Mutating a minibinder against a DUF2508 protein

The target is a DUF2508 domain-containing protein from Anoxybacter fermentans.

Target sequence: MIVERFKDLVYEYWNSSSEETVRLREEIEDAKKDWICAQNYFQNVTDPDLIDHAIYMLEAAEAKYTYLLKQARNSMIR

Starting binder: MSLKKLKKKKSEDEEELELKRLEEEMYRLLKEMFSDTTKALERFFDIFDSGGHDNPGGFSEEEVLELFDTLLNMFEAHANVLEFYRKERKKLRQ

This is the structural model for those sequences.
Amino acid sequence: MIVERFKDLVYEYWNSSSEETVRLREEIEDAKKDWICAQNYFQNVTDPDLIDHAIYMLEAAEAKYTYLLKQARNSMIR
Amino acid sequence: MSLKKLKKKKSEDEEELELKRLEEEMYRLLKEMFSDTTKALERFFDIFDSGGHDNPGGFSEEEVLELFDTLLNMFEAHANVLEFYRKERKKLRQ
């Protein structure tokens, strides 16, 4: 009984249809794609003059992803 | 032919080699960290897709929060490694 009620609360949180929750999940998915793209760019860059650019792109993608994960985690803690 | 010109050329070649070594080491470390983070992300999105509550192997609220904390710690480690790489690269180019 208690375990089933706890699982129901977690399910309601993750399946919320609120506009804010749906938008946040979509932004996290987009941040994942951006992060993978930045990884591939870094792994393939060979010009020394572009390596710093590749690192800044990684840092930006990871900073955005980190921000969005914190927002999602904080909304779970409320 | 001046000695300064020869030393400058040798120093530039040595700098390029050192930067390549640093880049290769950094790539190896980041590749391992990217792999671990990708695995954690796969679990994160499994929670989203499965709904959690009707899955026999479902995740507790504590397990979900621990996954978020793990992901955040992994990105913090990435930031520290990238900052270290930028600093070392800057020293070698000076």

All structures here were computed, and every verdict on binding comes from a predicted interface score, not a measurement.

The first mutant put leucine in place of the binder's Gly51, isoleucine in place of Glu62 and asparagine in place of Arg89. It was predicted to bind worse than the starting design, which remained the baseline. Arg89, on the binder's second helix, had formed a salt bridge with the target's Asp52 and touched its Pro48 and Ile51. Short, neutral asparagine cannot form that bridge, though the mutant could not be placed reliably and the cause stayed uncertain.

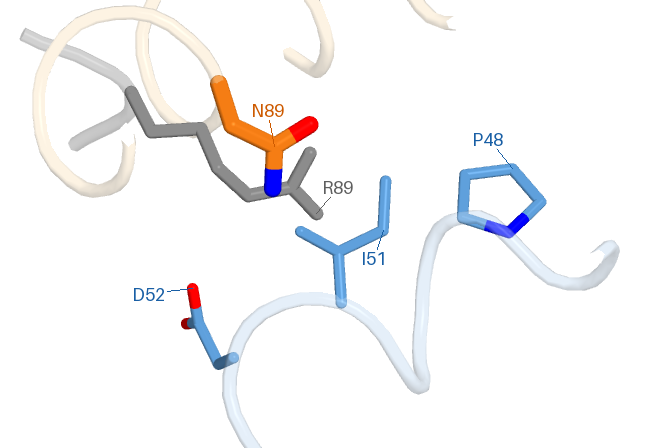
Asparagine in place of Arg89 near the target's Pro48, Ile51 and Asp52, with the old side chain gray, the new one orange and target residues blue. These views use one predicted model apiece and draw its polar contacts as dashes; the text follows the consensus of the predictions, so the two can differ.

With tyrosine in place of Thr37, leucine in place of Phe68 and aspartate in place of Phe75, predicted affinity decreased sharply. No trustworthy pose emerged. Thr37 had rested on the target's Trp35, Phe68 on the patch around its Ala72, and Phe75 among its Trp35, Glu62, Tyr65 and Leu69. Burying a negative charge beside that glutamate was plausibly costly.

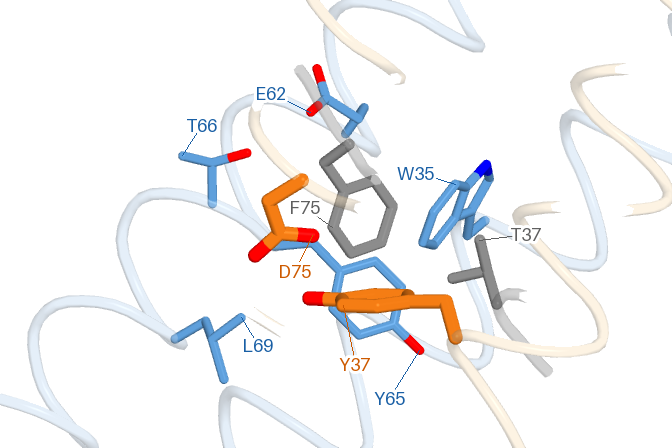
Aspartate in place of Phe75 and tyrosine in place of Thr37, with the target's Trp35, Glu62 and Tyr65.

Next came arginine in place of Glu61 and tyrosine in place of Leu82. This mutant was predicted to bind far more tightly and became the baseline. Tyr82 kept leucine's contacts with the target's Ile55, Leu58 and Glu59 while reaching its Glu62 with a hydrogen bond. A ring tipped with a hydroxyl suits such a partly greasy, partly acidic surface. Arg61 added hydrogen bonds to the backbone of the target's Met76 and Ile77, so either mutation could have contributed.

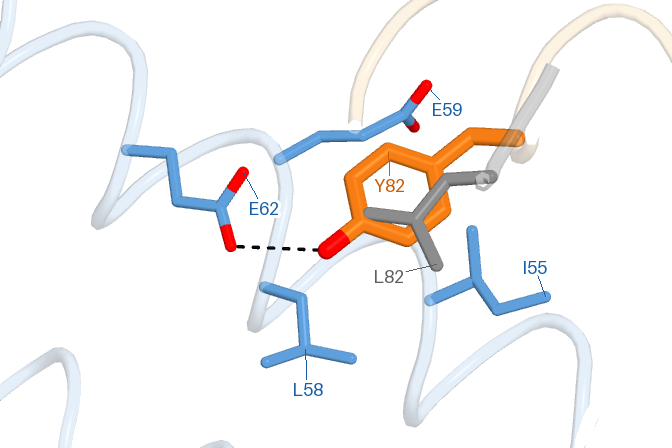
Tyrosine in place of Leu82, with the target's Ile55, Leu58, Glu59 and Glu62.

Methionine in place of Leu41, on the first helix, increased predicted affinity and was carried forward. Leucine had lain against the target's Trp35 and Tyr65. Methionine kept both and also reached its Lys32, suggesting that a longer, flexible hydrophobic chain fitted this site better.

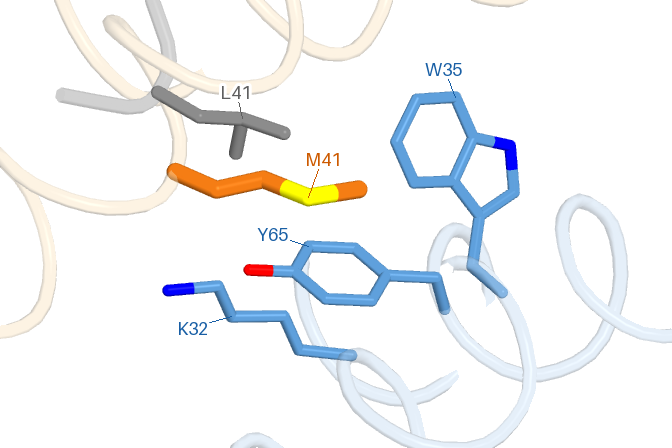
Methionine in place of Leu41, with the target's Lys32, Trp35 and Tyr65.

A mutant with glutamate in place of Asn73 and lysine in place of His78 was far inferior by the score. Its position on the target was unresolved. Asn73 had made no lasting contact, whereas His78 had nestled against the target's Glu62 and hydrogen-bonded to it, making the histidine the likelier loss.

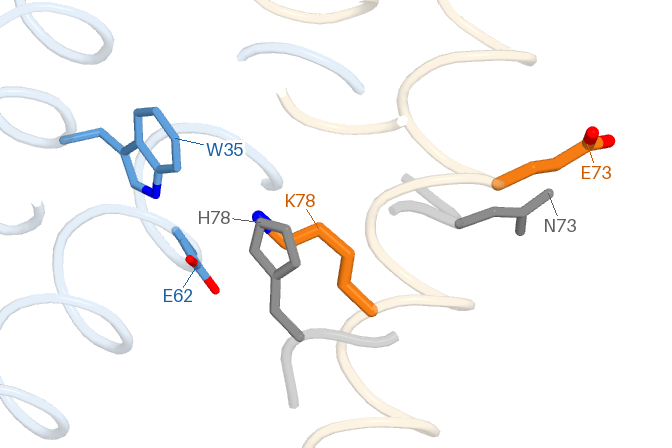
Lysine in place of His78 and glutamate in place of Asn73, overlaid on the baseline pose with the target's Trp35 and Glu62.

Isoleucine in place of Glu42, with lysine in place of both Arg86 and Arg93, was predicted to bind more weakly. Lys86 kept the salt bridge to the target's Glu59 but lost its Tyr56, and Lys93 gained a bridge to its Asp52. Position 42 had only grazed the target. These contacts did not clearly explain the decline.

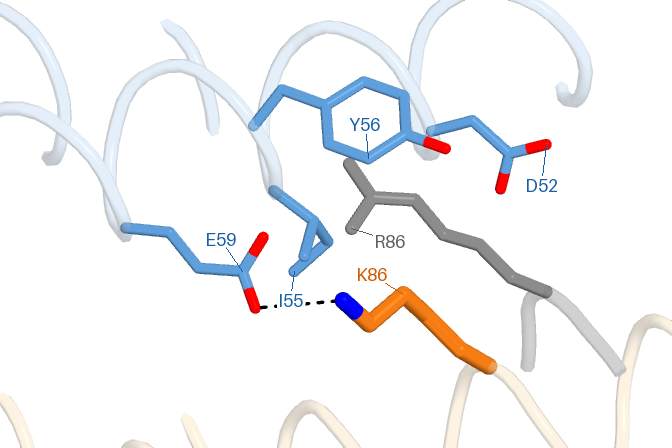
Lysine in place of Arg86, with the target's Asp52, Ile55, Tyr56 and Glu59.

Serine in place of Phe34 decreased predicted affinity steeply. The ring, on the first helix, had covered the target's Trp35, Gln39, Phe42 and Leu58, while serine offered only a hydrogen bond to Gln39. One polar contact apparently could not pay for so much lost hydrophobic packing.

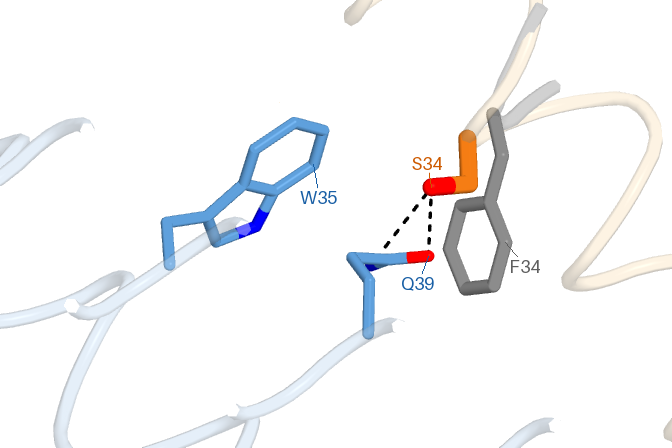
Serine in place of Phe34 near the target's Trp35 and Gln39, with the old binder overlaid on the new pose.

With alanine in place of Phe59 and isoleucine in place of Tyr82, the binder was predicted to bind much worse. Phe59, in the loop, had held no stable contact. Ile82 still touched the target's Ile55 and Glu59 but no longer its Leu58 or Glu62, and the pose moved. The loss of tyrosine's reach and hydrogen bond seemed the probable cause.

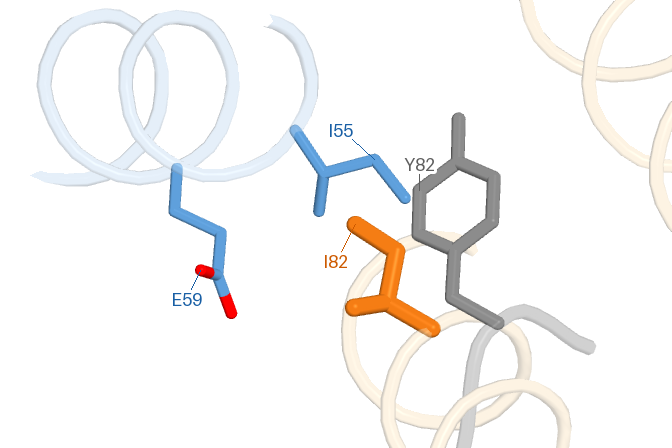
Isoleucine in place of Tyr82 near the target's Ile55 and Glu59, with the old binder overlaid on the new pose.

Leucine in place of Gly52 and lysine in place of Arg86 left predicted affinity essentially unchanged, and the baseline stood. Leu52, in the loop, merely brushed the target's Trp14, and Lys86 again bridged to its Glu59. Either positive side chain seemed adequate, which pointed to positions 42 or 93 for the earlier decline with Lys86.

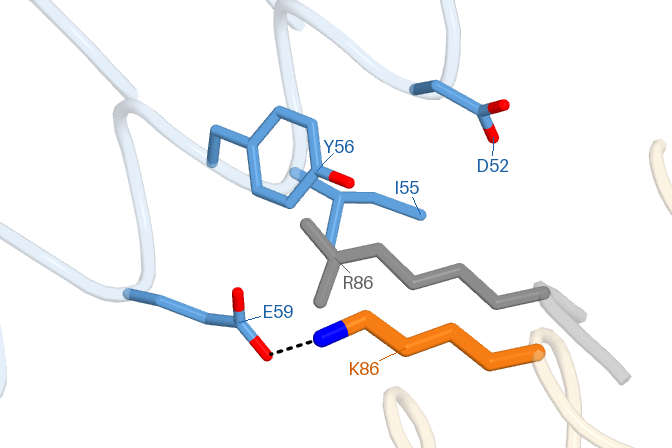
Lysine in place of Arg86 beside the target's Tyr56 and Glu59.

Phenylalanine in place of Arg61 was level with the baseline by the score and was not kept. It traded hydrogen bonds to the backbone of the target's Met76 and Ile77 for packing against its Phe6 and Val10. Those bonds were apparently replaceable.

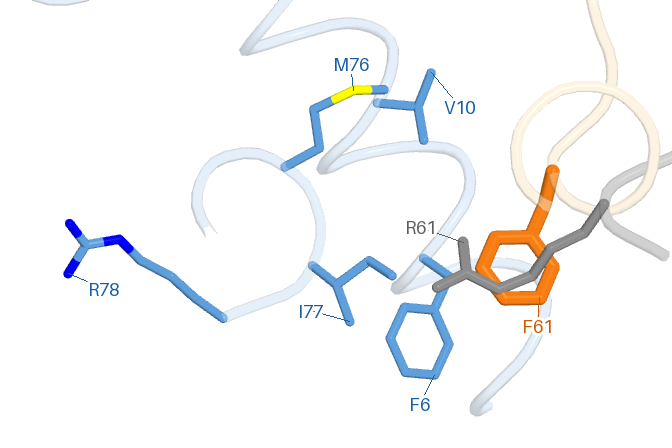
Phenylalanine in place of Arg61, with the target's Phe6, Val10, Met76 and Ile77.

Another mutant combined lysine in place of Phe34, valine in place of Arg61 and tryptophan in place of Phe68. It was predicted to bind far more weakly. The complex could not be modelled with confidence. Lysine brought a charge to the hydrophobic site where serine had fared poorly, and tryptophan may have crowded the target's Leu69, Ala72, Arg73 and Met76.

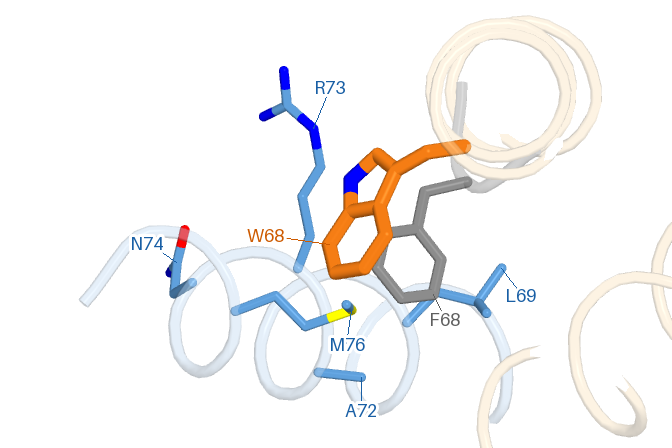
Tryptophan in place of Phe68, overlaid on the baseline pose with the target's Leu69, Ala72, Arg73 and Met76.

Pairing alanine in place of Phe59 with phenylalanine in place of Arg61 made no real difference to predicted affinity, so neither was adopted. Phe61 again met the target's Phe6 and Val10, and Ala59 made no consistent contact. Since Ala59 was harmless here, Ile82 looked more clearly responsible for the large drop when those two were combined.

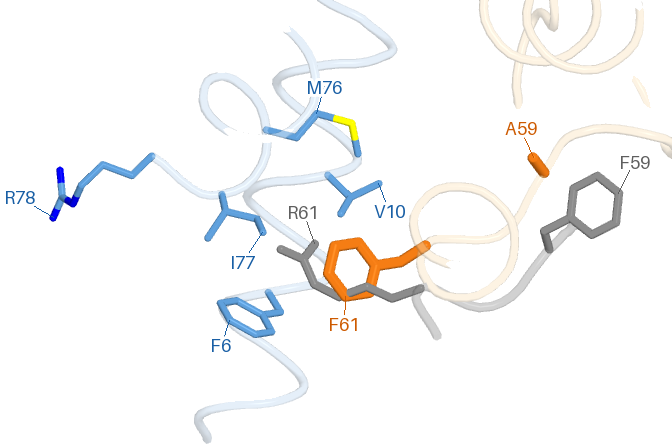
Phenylalanine in place of Arg61 and alanine in place of Phe59, with the target's Phe6, Val10 and Met76.

Glutamate in place of Asp49, tyrosine in place of Phe68 and glycine in place of Leu72 gave a mutant inferior by the score. Position 49 lost its salt bridge to the target's Arg25, and Tyr68 no longer touched the target's Ala72 or Met76. Glycine gave up packing on the target's Thr66 and Leu69, and also tends to loosen helices. Any of the three could have hurt.

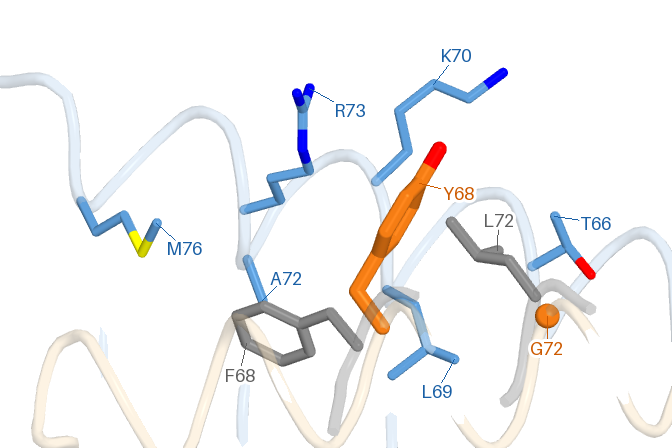
Tyrosine in place of Phe68 and glycine in place of Leu72, with the target's Thr66, Leu69, Ala72 and Met76.

Predicted affinity decreased with glutamine in place of Glu23, glycine in place of Leu30 and serine in place of Thr38, all on the first helix. Gln23 moved from the target's Ile51 to its Pro48, and position 38 remained marginal. Gly30 scarcely reached the target's Phe42, which leucine had covered, a plausible source of the loss.

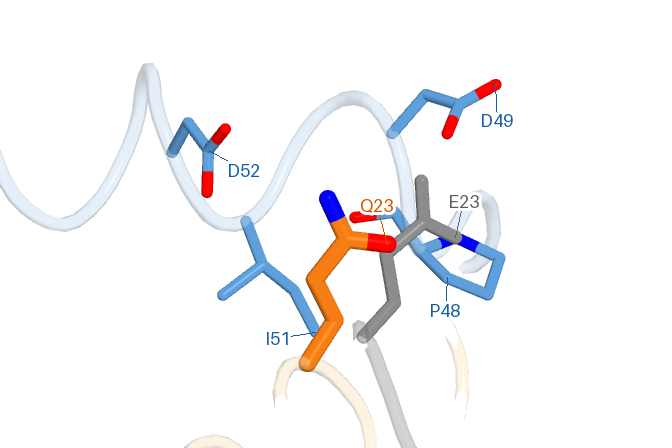
Glutamine in place of Glu23, with the target's Pro48, Asp49, Ile51 and Asp52.

A mutant carrying tryptophan in place of Tyr27, glutamine in place of Leu30 and tyrosine in place of Arg61 was predicted to bind worse. Trp27 stayed against the target's Phe42 but lost tyrosine's hydrogen bond to its backbone. Gln30 bonded to the target's Gln39, yet set a polar amide against its Phe42 and Leu58. Tyr61 lay on the target's Phe6, as the tolerated phenylalanine had, so the other two mutations were the stronger suspects.

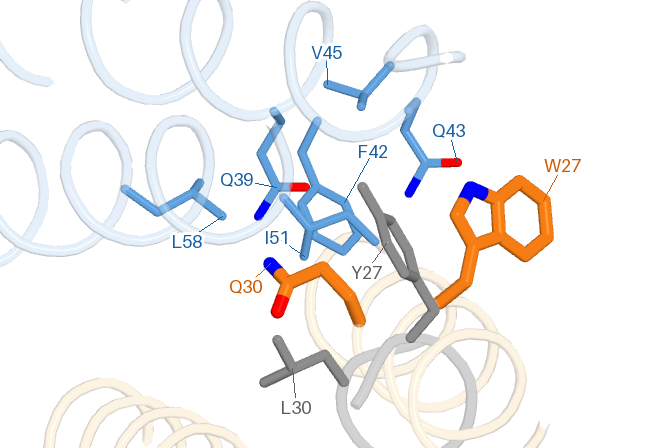
Tryptophan in place of Tyr27 and glutamine in place of Leu30, with the target's Gln39, Phe42 and Leu58.

The combination of isoleucine in place of Phe45, lysine in place of Asn55 and methionine in place of Phe84 was superior by the score and became the baseline. Ile45 held the target's Ile28 and Glu29 but released its Arg25 and Lys32. Meanwhile the binder's Phe44 reached the target's Ala72, and its Phe48 the target's Leu24. The smaller residue may have let its neighbours settle, although Lys55 and Met84, which made no regular contact, could have helped indirectly.

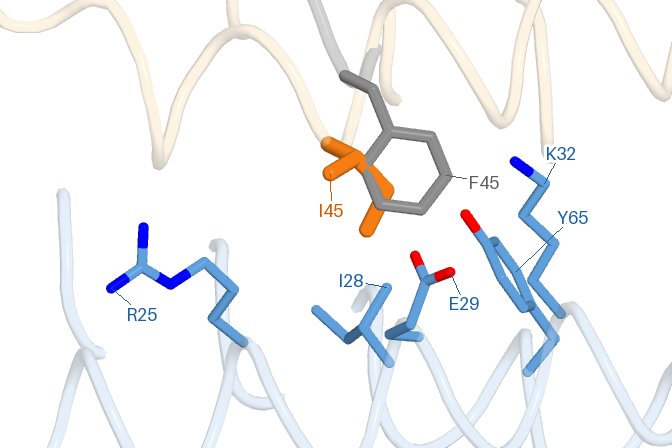
Isoleucine in place of Phe45, with the target's Arg25, Ile28, Glu29 and Lys32.

With isoleucine in place of Val64 and lysine in place of both His78 and Arg86, predicted affinity decreased greatly. Ile64 packed against the target's Phe6 and Met76, Lys78 formed a salt bridge with its Glu62, and Lys86 kept the bridge to its Glu59. However, the pose shifted and the binder's Phe34 left the target's Trp35. Both mutants containing Lys78 fared very poorly, hinting that histidine's compact ring mattered more than complementary charge.

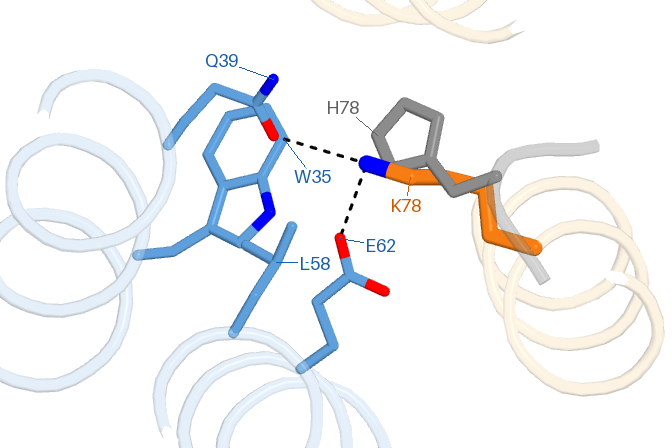
Lysine in place of His78, with the target's Trp35, Gln39, Leu58 and Glu62.

Asparagine in place of His53 was predicted to bind about as well as the baseline and was set aside. Neither side chain at this loop position held steadily to the target, which probably explained the indifference.

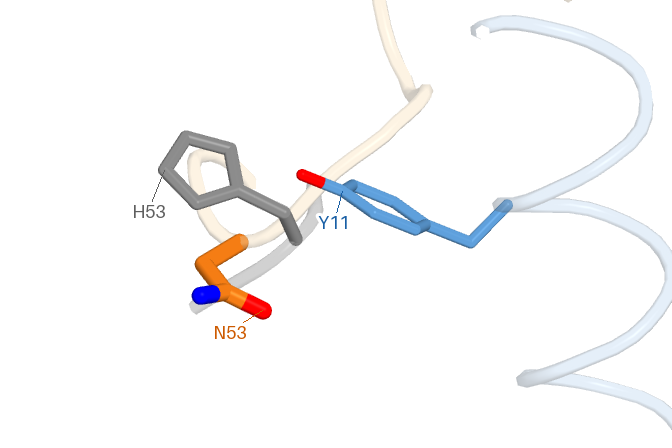
Asparagine in place of His53, with the target's Tyr11.

Serine in place of Met41 was predicted to bind more weakly. It only skimmed the target's Lys32, Trp35 and Tyr65, and the binder's Ile45 lost its packing too. Serine, leucine and methionine together suggested that this site rewarded hydrophobic reach.

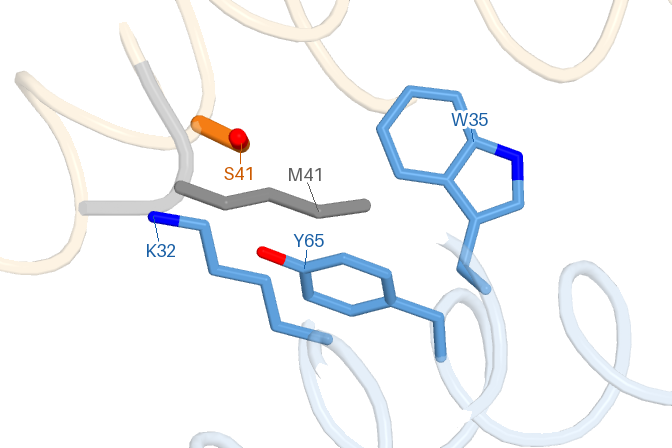
Serine in place of Met41, with the target's Lys32, Trp35 and Tyr65.

The best design therefore carried Met41, Ile45, Lys55, Arg61, Tyr82 and Met84. It had a confidently modelled interface and was predicted to bind far better than the starting binder.

Final binder: MSLKKLKKKKSEDEEELELKRLEEEMYRLLKEMFSDTTKAMERFIDIFDSGGHDKPGGFSREEVLELFDTLLNMFEAHANVYEMYRKERKKLRQ

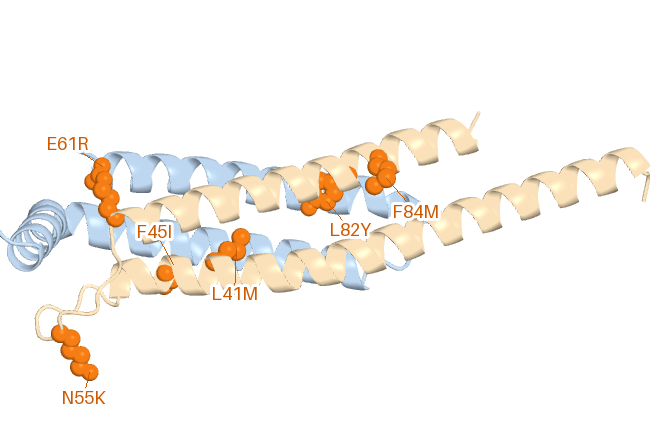
The final complex, with the target pale blue, the binder pale orange and the mutated side chains as orange spheres.

The predictions favored a hydrophobic face spread over both binder helices. The clearest preferences were a large nonpolar ring at position 34, against the target's Trp35, Phe42 and Leu58, and methionine at 41, between its Lys32, Trp35 and Tyr65. Evidence from combined mutations also supported the binder's Tyr27, Leu30, Ile45, Phe68, Leu72 and Phe75.

For polar contacts, the predictions favored the binder's Tyr82 and His78 hydrogen-bonding to the target's Glu62. The best design also paired its Arg86, Arg89 and Asp49 with the target's Glu59, Asp52 and Arg25, respectively. Binder positions 52, 53, 59 and 61 tolerated change, and 86 accepted lysine. The changes to avoid, by these predictions, were small or charged residues in the hydrophobic face, lysine at 78 and a shorter side chain at 82.